Mutating a helical minibinder against a DUF3805 domain

A phenylalanine on a strand of the target, a DUF3805 domain-containing protein from Planctomycetota, offered its ring to the binder just after two consecutive glycines. The site also included other aromatic and aliphatic side chains, a pair of glutamines and many acidic residues. The binder was a helical miniprotein of 63 residues. Nothing here was measured at the bench: all structures and effects on binding were predicted by computation.

Target sequence: MPATFEALGLKFLYPDNWKIAERASDEGIEGTTFDLPTGGFFSIERARGLASNDELIENIQAAIAKEYGEVEVDPVEMDDALPGEQTVDFRFYYLDLVIVSRLMIARIDDWKFVIQMQAESRDFEANELVMAAILKQIRG

Starting binder: LTAEERAGMSGRELYQTPDYRESWVEMMRLIIAFAASDVPGPDREARKAELFRRIDEVAAARR

Predicted complex (target, then binder):
């Protein structure tokens, strides 16, 4: 049975076994995080920041590398991408696991969105099509 | 999780716990906030320094 998310100026259906996690808010960025059923998370973050997508990706890569070590960055082609939309995968190791973090970056109305799914590769693969379906709903 | 419980768990078992999930979410939220705040402006360097400080605090708390 799907559930409905309607917040942050977005509306989409998601699996009802994804659980919305409690999280602290921070000035300048707001969002929602979902815990995935076997591990990992899906999150929506928005801000009014003006950094370019390239600068954002470079800064994220540098920060991941600082904390987790070597990180692989791969562009991902998306069907029907919004104007200026960019999707990238970050791959790195944590707890001897291969972690995949997929970020879709887009400007919708006056907001810069970073929509992310991060999980160990098995959980990522299990939920990849669900993320794609959610992103299609977000694009409209 | 106690140190004894952690010692008995694989990486995947740890990854599935609320403690590690919350830590991951907080770390990535701060990374995204840092990256989004790197825009021109009179307080750019102060914002970056503060976000880096918070990132370091989260990383240290996990060690």
């Amino acid at each position: 049975m799907p559930a409905t998310f309607e917040a942050l100026g977005l509306k989409f259906l998601y699996p009802d076994n994804w659980k919305i996690a409690e999280r602290a808010s921070d000035e300048g960025i707001e969002g929602t995080t979902f815990d995935l059923p076997t591990g990992g998370f899906f999150s929506i973050e928005r801000a009014r920041g003006l950094a370019s997508n390239d600068e954002l990706i470079e800064n994220i890569q540098a920060a991941i590398a600082k904390e987790y070590g070597e990180v692989e960055v791969d562009p991902v082609e998306m069907d029907d991408a919004l104007p200026g939309e960019q999707t990238v995968d970050f791959r790195f190791y944590y707890l001897d696991l291969v972690i995949v973090s997929r970020l879709m970056i887009a400007r919708i109305d006056d907001w810069k969105f970073v929509i992310q799914m991060q999980a160990e590769s098995r959980d990522f693969e299990a939920n990849e099509l669900v993320m794609a379906a959610i992103l299609k709903q977000i694009r409209g | 999780l106690t140190a004894e419980e952690r010692a008995g768990m694989s990486g995947r078992e740890l990854y599935q716990t609320p403690d590690y999930r919350e830590s991951w979410v907080e770390m990535m939220r701060l990374i995204i906030a840092f990256a989004a705040s790197d825009v021109p402006g009179p307080d750019r360097e102060a914002r970056k320094a503060e976000l880096f400080r918070r990132i370091d605090e989260v990383a240290a708390a996990r060690r």

In the starting model, the binder's second helix placed Tyr15 against target Gly39 and Gly40, and Arg12 beside target Glu120 and Asp123. Its third helix lay across the hydrophobic surface around target Phe41, while its fourth reached target Lys66 and Glu67. Each round mutated the best design up to that point, called the parent, and was judged against it.

1. Mutating isoleucine 32 to glutamine, in the binder's third helix, was predicted to be strongly deleterious. The isoleucine had rested against target Glu45 and Val114, both on strands. The variant could not be placed reliably on the target, so its contacts were unknown. A polar amide probably made a poor substitute for branched hydrocarbon next to a valine. The parent was kept.

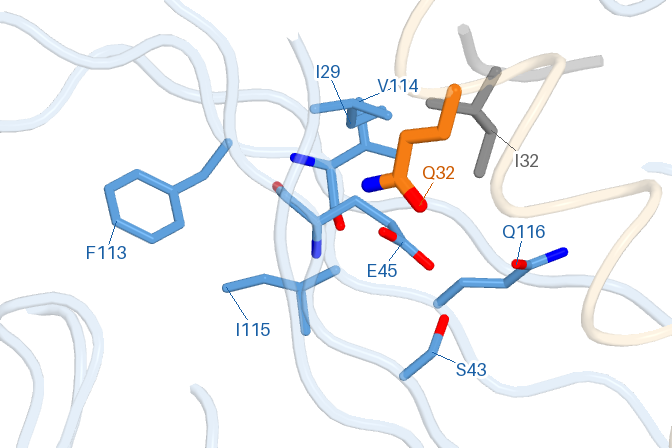
Isoleucine 32 (gray) to glutamine (orange), with the variant overlaid on the parent's pose and target residues including Ile29, Glu45 and Val114 in blue. Each close-up shows one of several predicted models, with close polar atoms joined by dashes; the text counts only contacts that most of the models share.

2. Tyrosine 20 to phenylalanine and methionine 28 to leucine came together in the third helix, and the modelled interaction got stronger. Without its hydroxyl, the ring at 20 stayed on target Tyr94 and exchanged Leu95 for Ile99. Leu28 touched target Ile60, whereas the methionine had reached Phe41, Ile64 and Gln118. The binder shifted, its Tyr15 picking up target Tyr94 and Ile99 as its Trp24 left them. The new side chains may have let the helix settle better on this nonpolar surface, though neither could be credited alone. Both were carried forward.

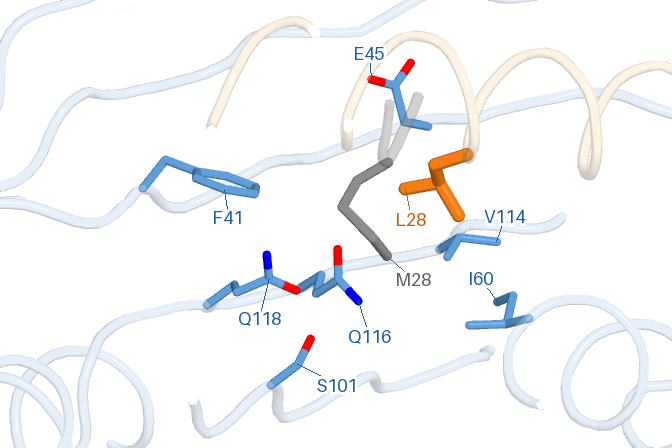
Methionine 28 to leucine, with target residues including Phe41, Ile60, Gln116 and Gln118.

3. Leucine 51 to tyrosine, in the fourth helix, was predicted to be neutral. The leucine had only grazed target Asn59, while the longer tyrosine formed a hydrogen bond to Glu27 in a target loop. Elsewhere, binder Trp24 lost its hydrogen bond to target Gln116, so gain and loss may have cancelled. Leu51 stayed.

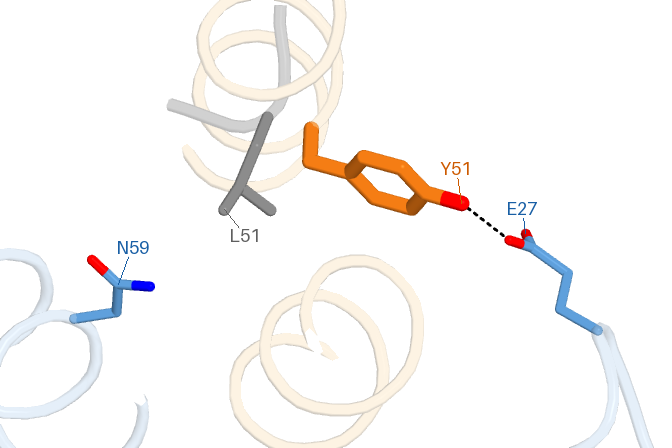
Leucine 51 to tyrosine, with target Glu27 and Asn59.

4. With tryptophan 24 to leucine, in the third helix, the modelled interaction got weaker. The indole had contacted target Phe41, Ile60, Ile64, Phe92 and Gln118, and hydrogen-bonded to Gln116. Leucine sat against target Tyr68, Phe92, Tyr94 and Ile99 in a displaced pose, in which binder Tyr15 lost its hydrogen bond to target Asp123. A purely nonpolar side chain could offer the target's glutamines no polar partner, which was plausibly part of the cost. The mutation was dropped.

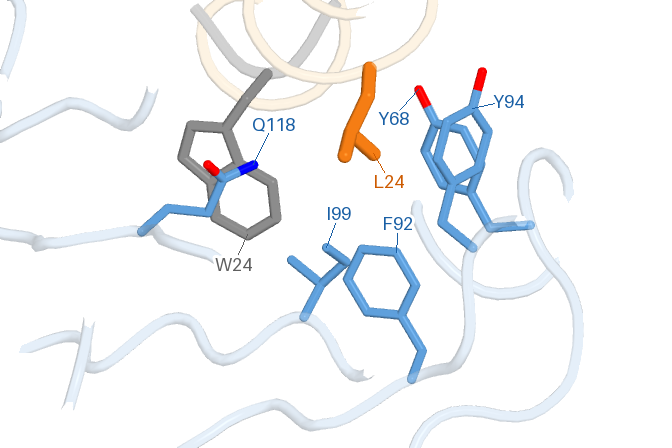
Tryptophan 24 to leucine, with the parent overlaid on the new pose, near target Tyr68, Phe92, Tyr94, Ile99 and Gln118.

5. Tyrosine 15 to asparagine, in the second helix, was paired with leucine 28 to methionine, and the combination was predicted to be strongly deleterious. The tyrosine had hydrogen-bonded to the target backbone at Gly39, Gly40 and Glu120 and to the Asp123 side chain, while lying against Tyr94, Leu97, Ile99 and Ala119. Asparagine retained only contact with target Gly39 and Leu97, and the binder moved. Met28 left target Ile60 for a broader patch that included Phe41, Ile64 and Tyr68. Losing the tyrosine looked the likelier cause, but this round could not separate the mutations. Neither was kept.

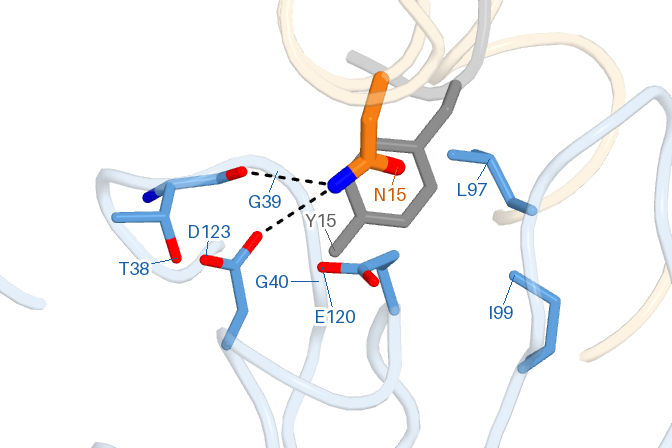
Tyrosine 15 to asparagine, with target residues including Gly39, Gly40, Leu97, Glu120 and Asp123.

6. Serine 23 to alanine, in the third helix, was predicted to be beneficial. Neither side chain made a lasting contact with the target, and binder Lys48 actually lost a salt bridge to target Glu55, so the contacts did not explain the gain. Alanine favors helical structure more than serine does and may have steadied this segment. The variant became the parent.

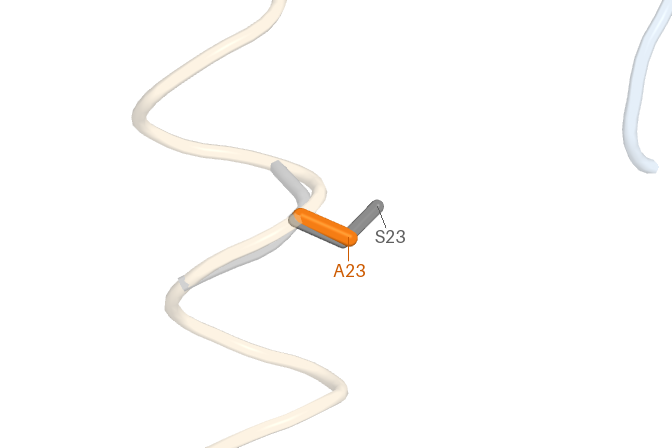
Serine 23 to alanine, with no target residue near enough to be drawn.

7. When the fourth helix took the mutation phenylalanine 52 to serine, the modelled interaction got much weaker. The ring had covered Asn59, Ala62 and Ala63 on a target helix, whereas serine merely brushed target Lys66. Alanines leave a shallow nonpolar patch on a helix, which a broad ring can cover and a small hydroxyl side chain presumably could not. Phe52 was retained.

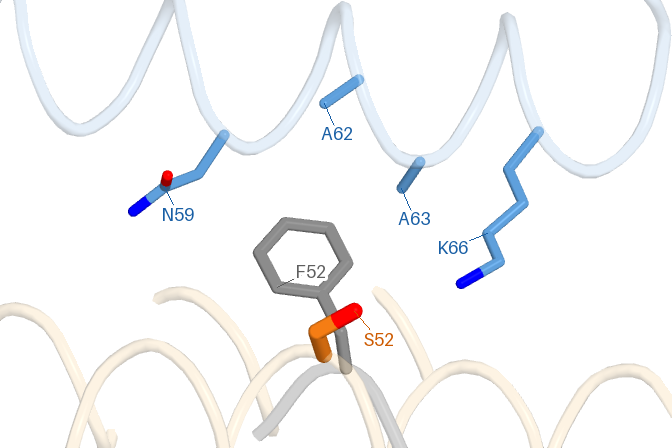
Phenylalanine 52 to serine, with target Asn59, Ala62, Ala63 and Lys66.

8. Tyrosine 15 to arginine together with phenylalanine 52 to valine made the modelled interaction far weaker. Arginine touched only target Gly39 and reproduced none of the tyrosine's hydrogen bonds. Binder Arg12 also lost its salt bridges to target Glu120 and Asp123, despite the added positive charge near these acids. Valine, although hydrophobic, gave up the phenylalanine's patch and scarcely reached target Lys66. Either lost ring could have accounted for much of the damage, and the parent stood.

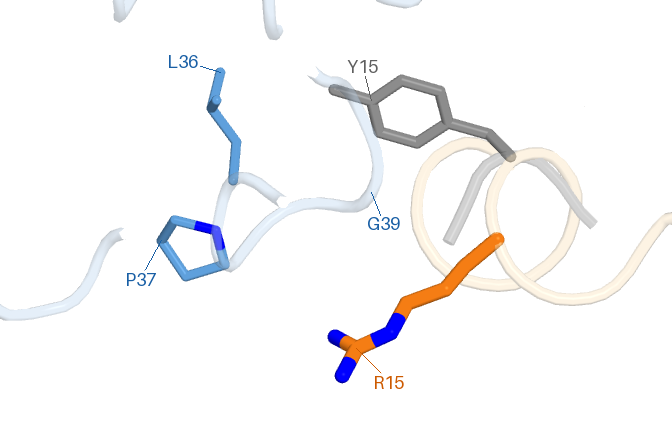
Tyrosine 15 to arginine, with the parent overlaid on the new pose, beside target Leu36, Pro37 and Gly39.

9. Aspartate 56 to arginine, a charge reversal in the fourth helix, was predicted to be deleterious. The aspartate had sat near the like charge of target Glu67, and arginine replaced that repulsion with a salt bridge, so the local contacts did not explain the result. Farther away, binder Arg29 lost a salt bridge to target Glu22 and came up against the positive target Arg23, which may have outweighed the gain. Asp56 remained.

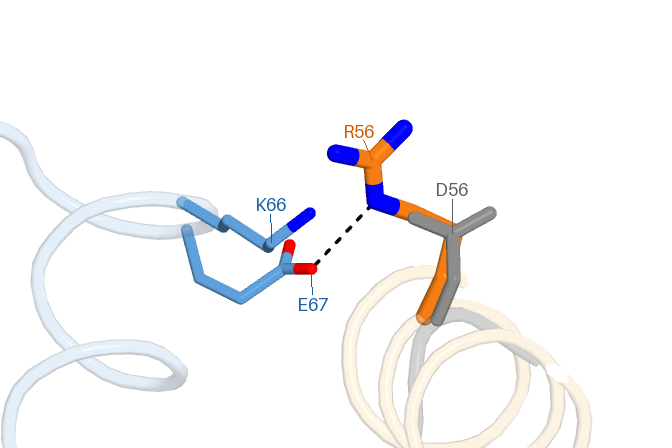
Aspartate 56 to arginine, with target Lys66 and Glu67.

10. Leucine 28 to tryptophan, in the third helix, weakened the modelled interaction. The indole kept the leucine's contact with target Ile60, added Gln116 and hydrogen-bonded to Gln118. However, binder Trp24, one turn away, lost its hydrogen bond to target Gln116, and binder Leu14 and Phe20 came off target Leu95 and Ile99, respectively. Two indoles probably crowded this part of the interface. The parent kept its leucine.

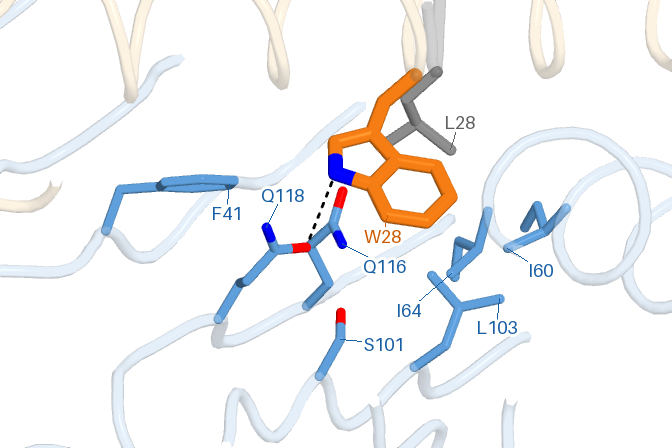
Leucine 28 to tryptophan, with target residues including Phe41, Ile60, Gln116 and Gln118.

11. For lysine 48 to tyrosine, in the fourth helix, the prediction was neutral. Both side chains hydrogen-bonded to target Asn59, and the tyrosine also leaned against it. With the polar contact preserved, the extra ring surface apparently added little, and the mutation was not adopted.

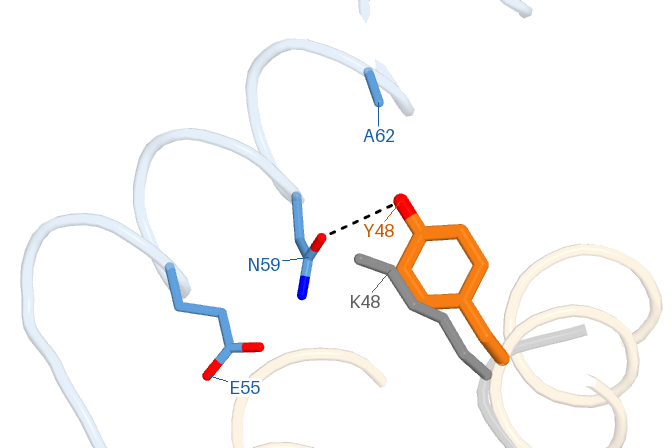
Lysine 48 to tyrosine, with target Glu55, Asn59 and Ala62.

12. Alanine 35 to valine, late in the third helix, left the modelled interaction essentially unchanged. Alanine had been in marginal contact with target Leu50, Ala51 and Leu56. Valine settled against target Leu50 and Glu55, and binder Ala36 also met that leucine. This edge of the site seemed to tolerate more bulk without rewarding it, and Ala35 stayed.

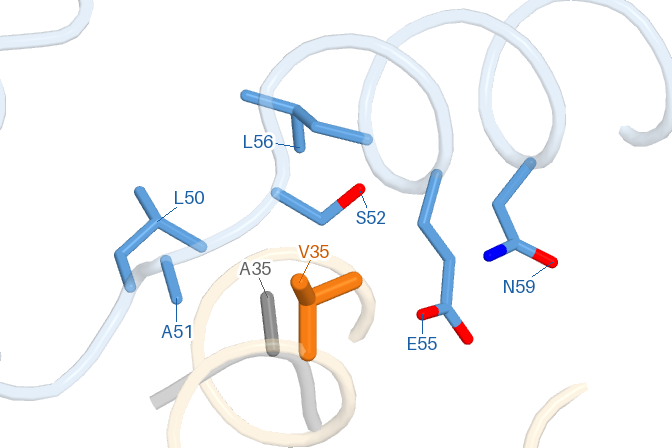
Alanine 35 to valine, with target residues including Leu50, Ala51, Glu55 and Leu56.

13. Tryptophan 24 to threonine, in the third helix, was predicted to be beneficial. The indole's broad contacts and its bond to target Gln116 gave way to a contact with target Tyr68 and a hydrogen bond to Gln118. Binder Phe20 now reached target Tyr68 and Phe92, although binder Arg12 and Tyr15 lost backbone bonds to target Thr38 and Gly39, respectively. Tryptophan and threonine each bonded to a target glutamine, which leucine could not do, suggesting that a polar partner mattered more here than size. The smaller residue may also have made room for the neighboring ring. Thr24 was carried forward.

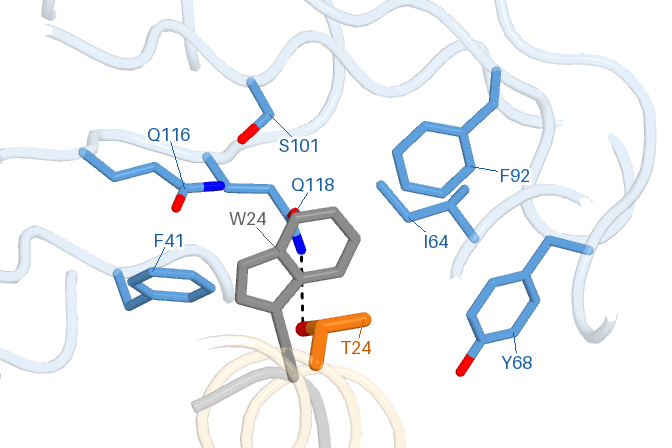
Tryptophan 24 to threonine, with target residues including Phe41, Tyr68, Phe92, Gln116 and Gln118.

14. Aspartate 56 to histidine was predicted to be neutral. In the current parent, this fourth-helix aspartate formed a salt bridge with target Lys66. Histidine instead lay against target Glu67 and hydrogen-bonded to it. With opposite charges side by side on the target helix, one polar contact apparently substituted for another. The parent did not change.

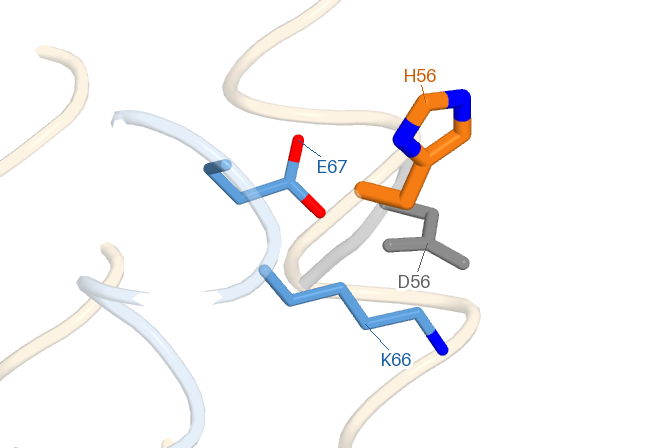
Aspartate 56 to histidine, with target Lys66 and Glu67.

15. After arginine 62 to tryptophan, at the end of the fourth helix, the modelled interaction got weaker. The arginine had no persistent partner in this parent, while tryptophan touched and hydrogen-bonded to target Tyr94. Meanwhile, binder Phe20 lost target Tyr68 and Phe92, and binder Leu14 moved from target Leu95 to Tyr94. The new peripheral contact seemed to come at the expense of more useful aromatic packing, and the mutation was discarded.

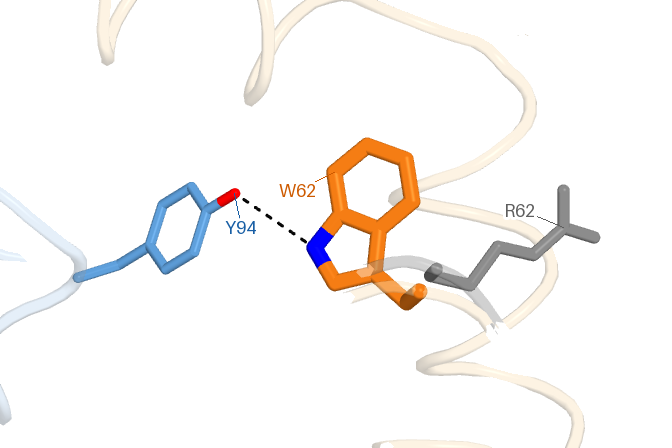
Arginine 62 to tryptophan, with target Tyr94.

16. Isoleucine 55 to leucine, in the fourth helix, made no appreciable difference to the modelled interaction. The isoleucine's contact with target Ala63 became tenuous with leucine, but binder Met27 moved onto that alanine from target Glu67, perhaps compensating. Ile55 was kept.

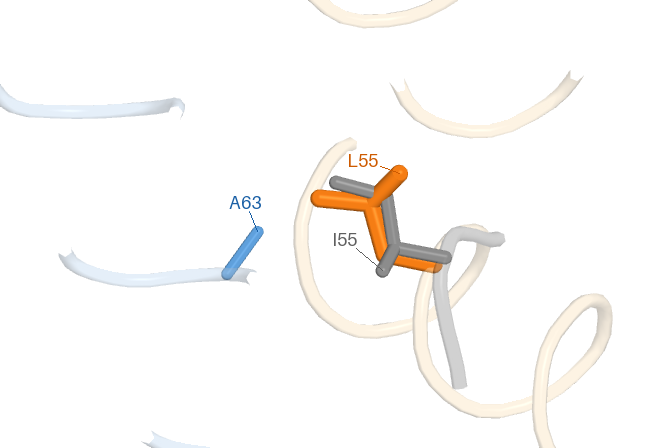
Isoleucine 55 to leucine, with target Ala63.

17. Tyrosine 15 to valine, alone in the second helix, was predicted to be strongly deleterious. Valine still touched target Tyr94 and Leu97, but lost Gly39, Ile99 and Ala119, along with the hydrogen bonds to Asp123 and the backbone of Gly40 and Glu120. This mutation isolated position 15 and, in agreement with the asparagine and arginine variants, suggested that the pocket needed a long, flat side chain with a polar tip. Tyr15 stayed.

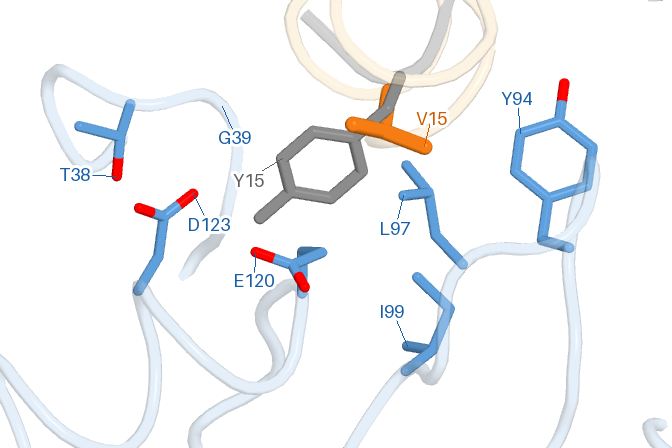
Tyrosine 15 to valine, with target residues including Gly39, Tyr94, Leu97, Glu120 and Asp123.

The best design overall came from round 13. It carried tyrosine 20 to phenylalanine, serine 23 to alanine, tryptophan 24 to threonine and methionine 28 to leucine. Its modelled interaction was far stronger than that of the starting binder, and its interface was predicted with confidence.

Final binder: LTAEERAGMSGRELYQTPDFREATVEMLRLIIAFAASDVPGPDREARKAELFRRIDEVAAARR

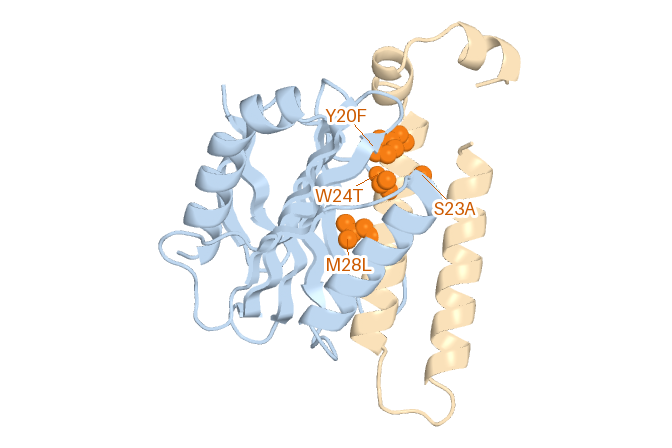
The whole final complex, with the target pale blue, the binder pale orange and side chains that differ from the start as orange spheres.

For this target, the predictions favored a binder anchored on each of its contacting helices. Binder position 15 called for tyrosine, between the target's glycine pair, Leu97 and Asp123. Position 32 did far better with isoleucine than with a polar amide against target Val114, and position 52 with phenylalanine than with serine over target Ala62 and Ala63. In the middle, the preferred arrangement was a small hydrogen-bonding residue at 24 facing target Gln118, flanked by phenylalanine at 20 and leucine at 28, which were gained as a pair. Alanine was preferred at 23, possibly for helix stability.

The predictions were indifferent to the replacements tried at binder positions 35, 48, 51 and 55, and to histidine at 56. They argued against replacing the anchors, and against leucine at 24, tryptophan at 28 or 62, and arginine at 56. Those tryptophans and that arginine each gained a local contact while contacts elsewhere were lost, so the predictions favored preserving the fit of the whole interface over enriching any one side chain's contacts.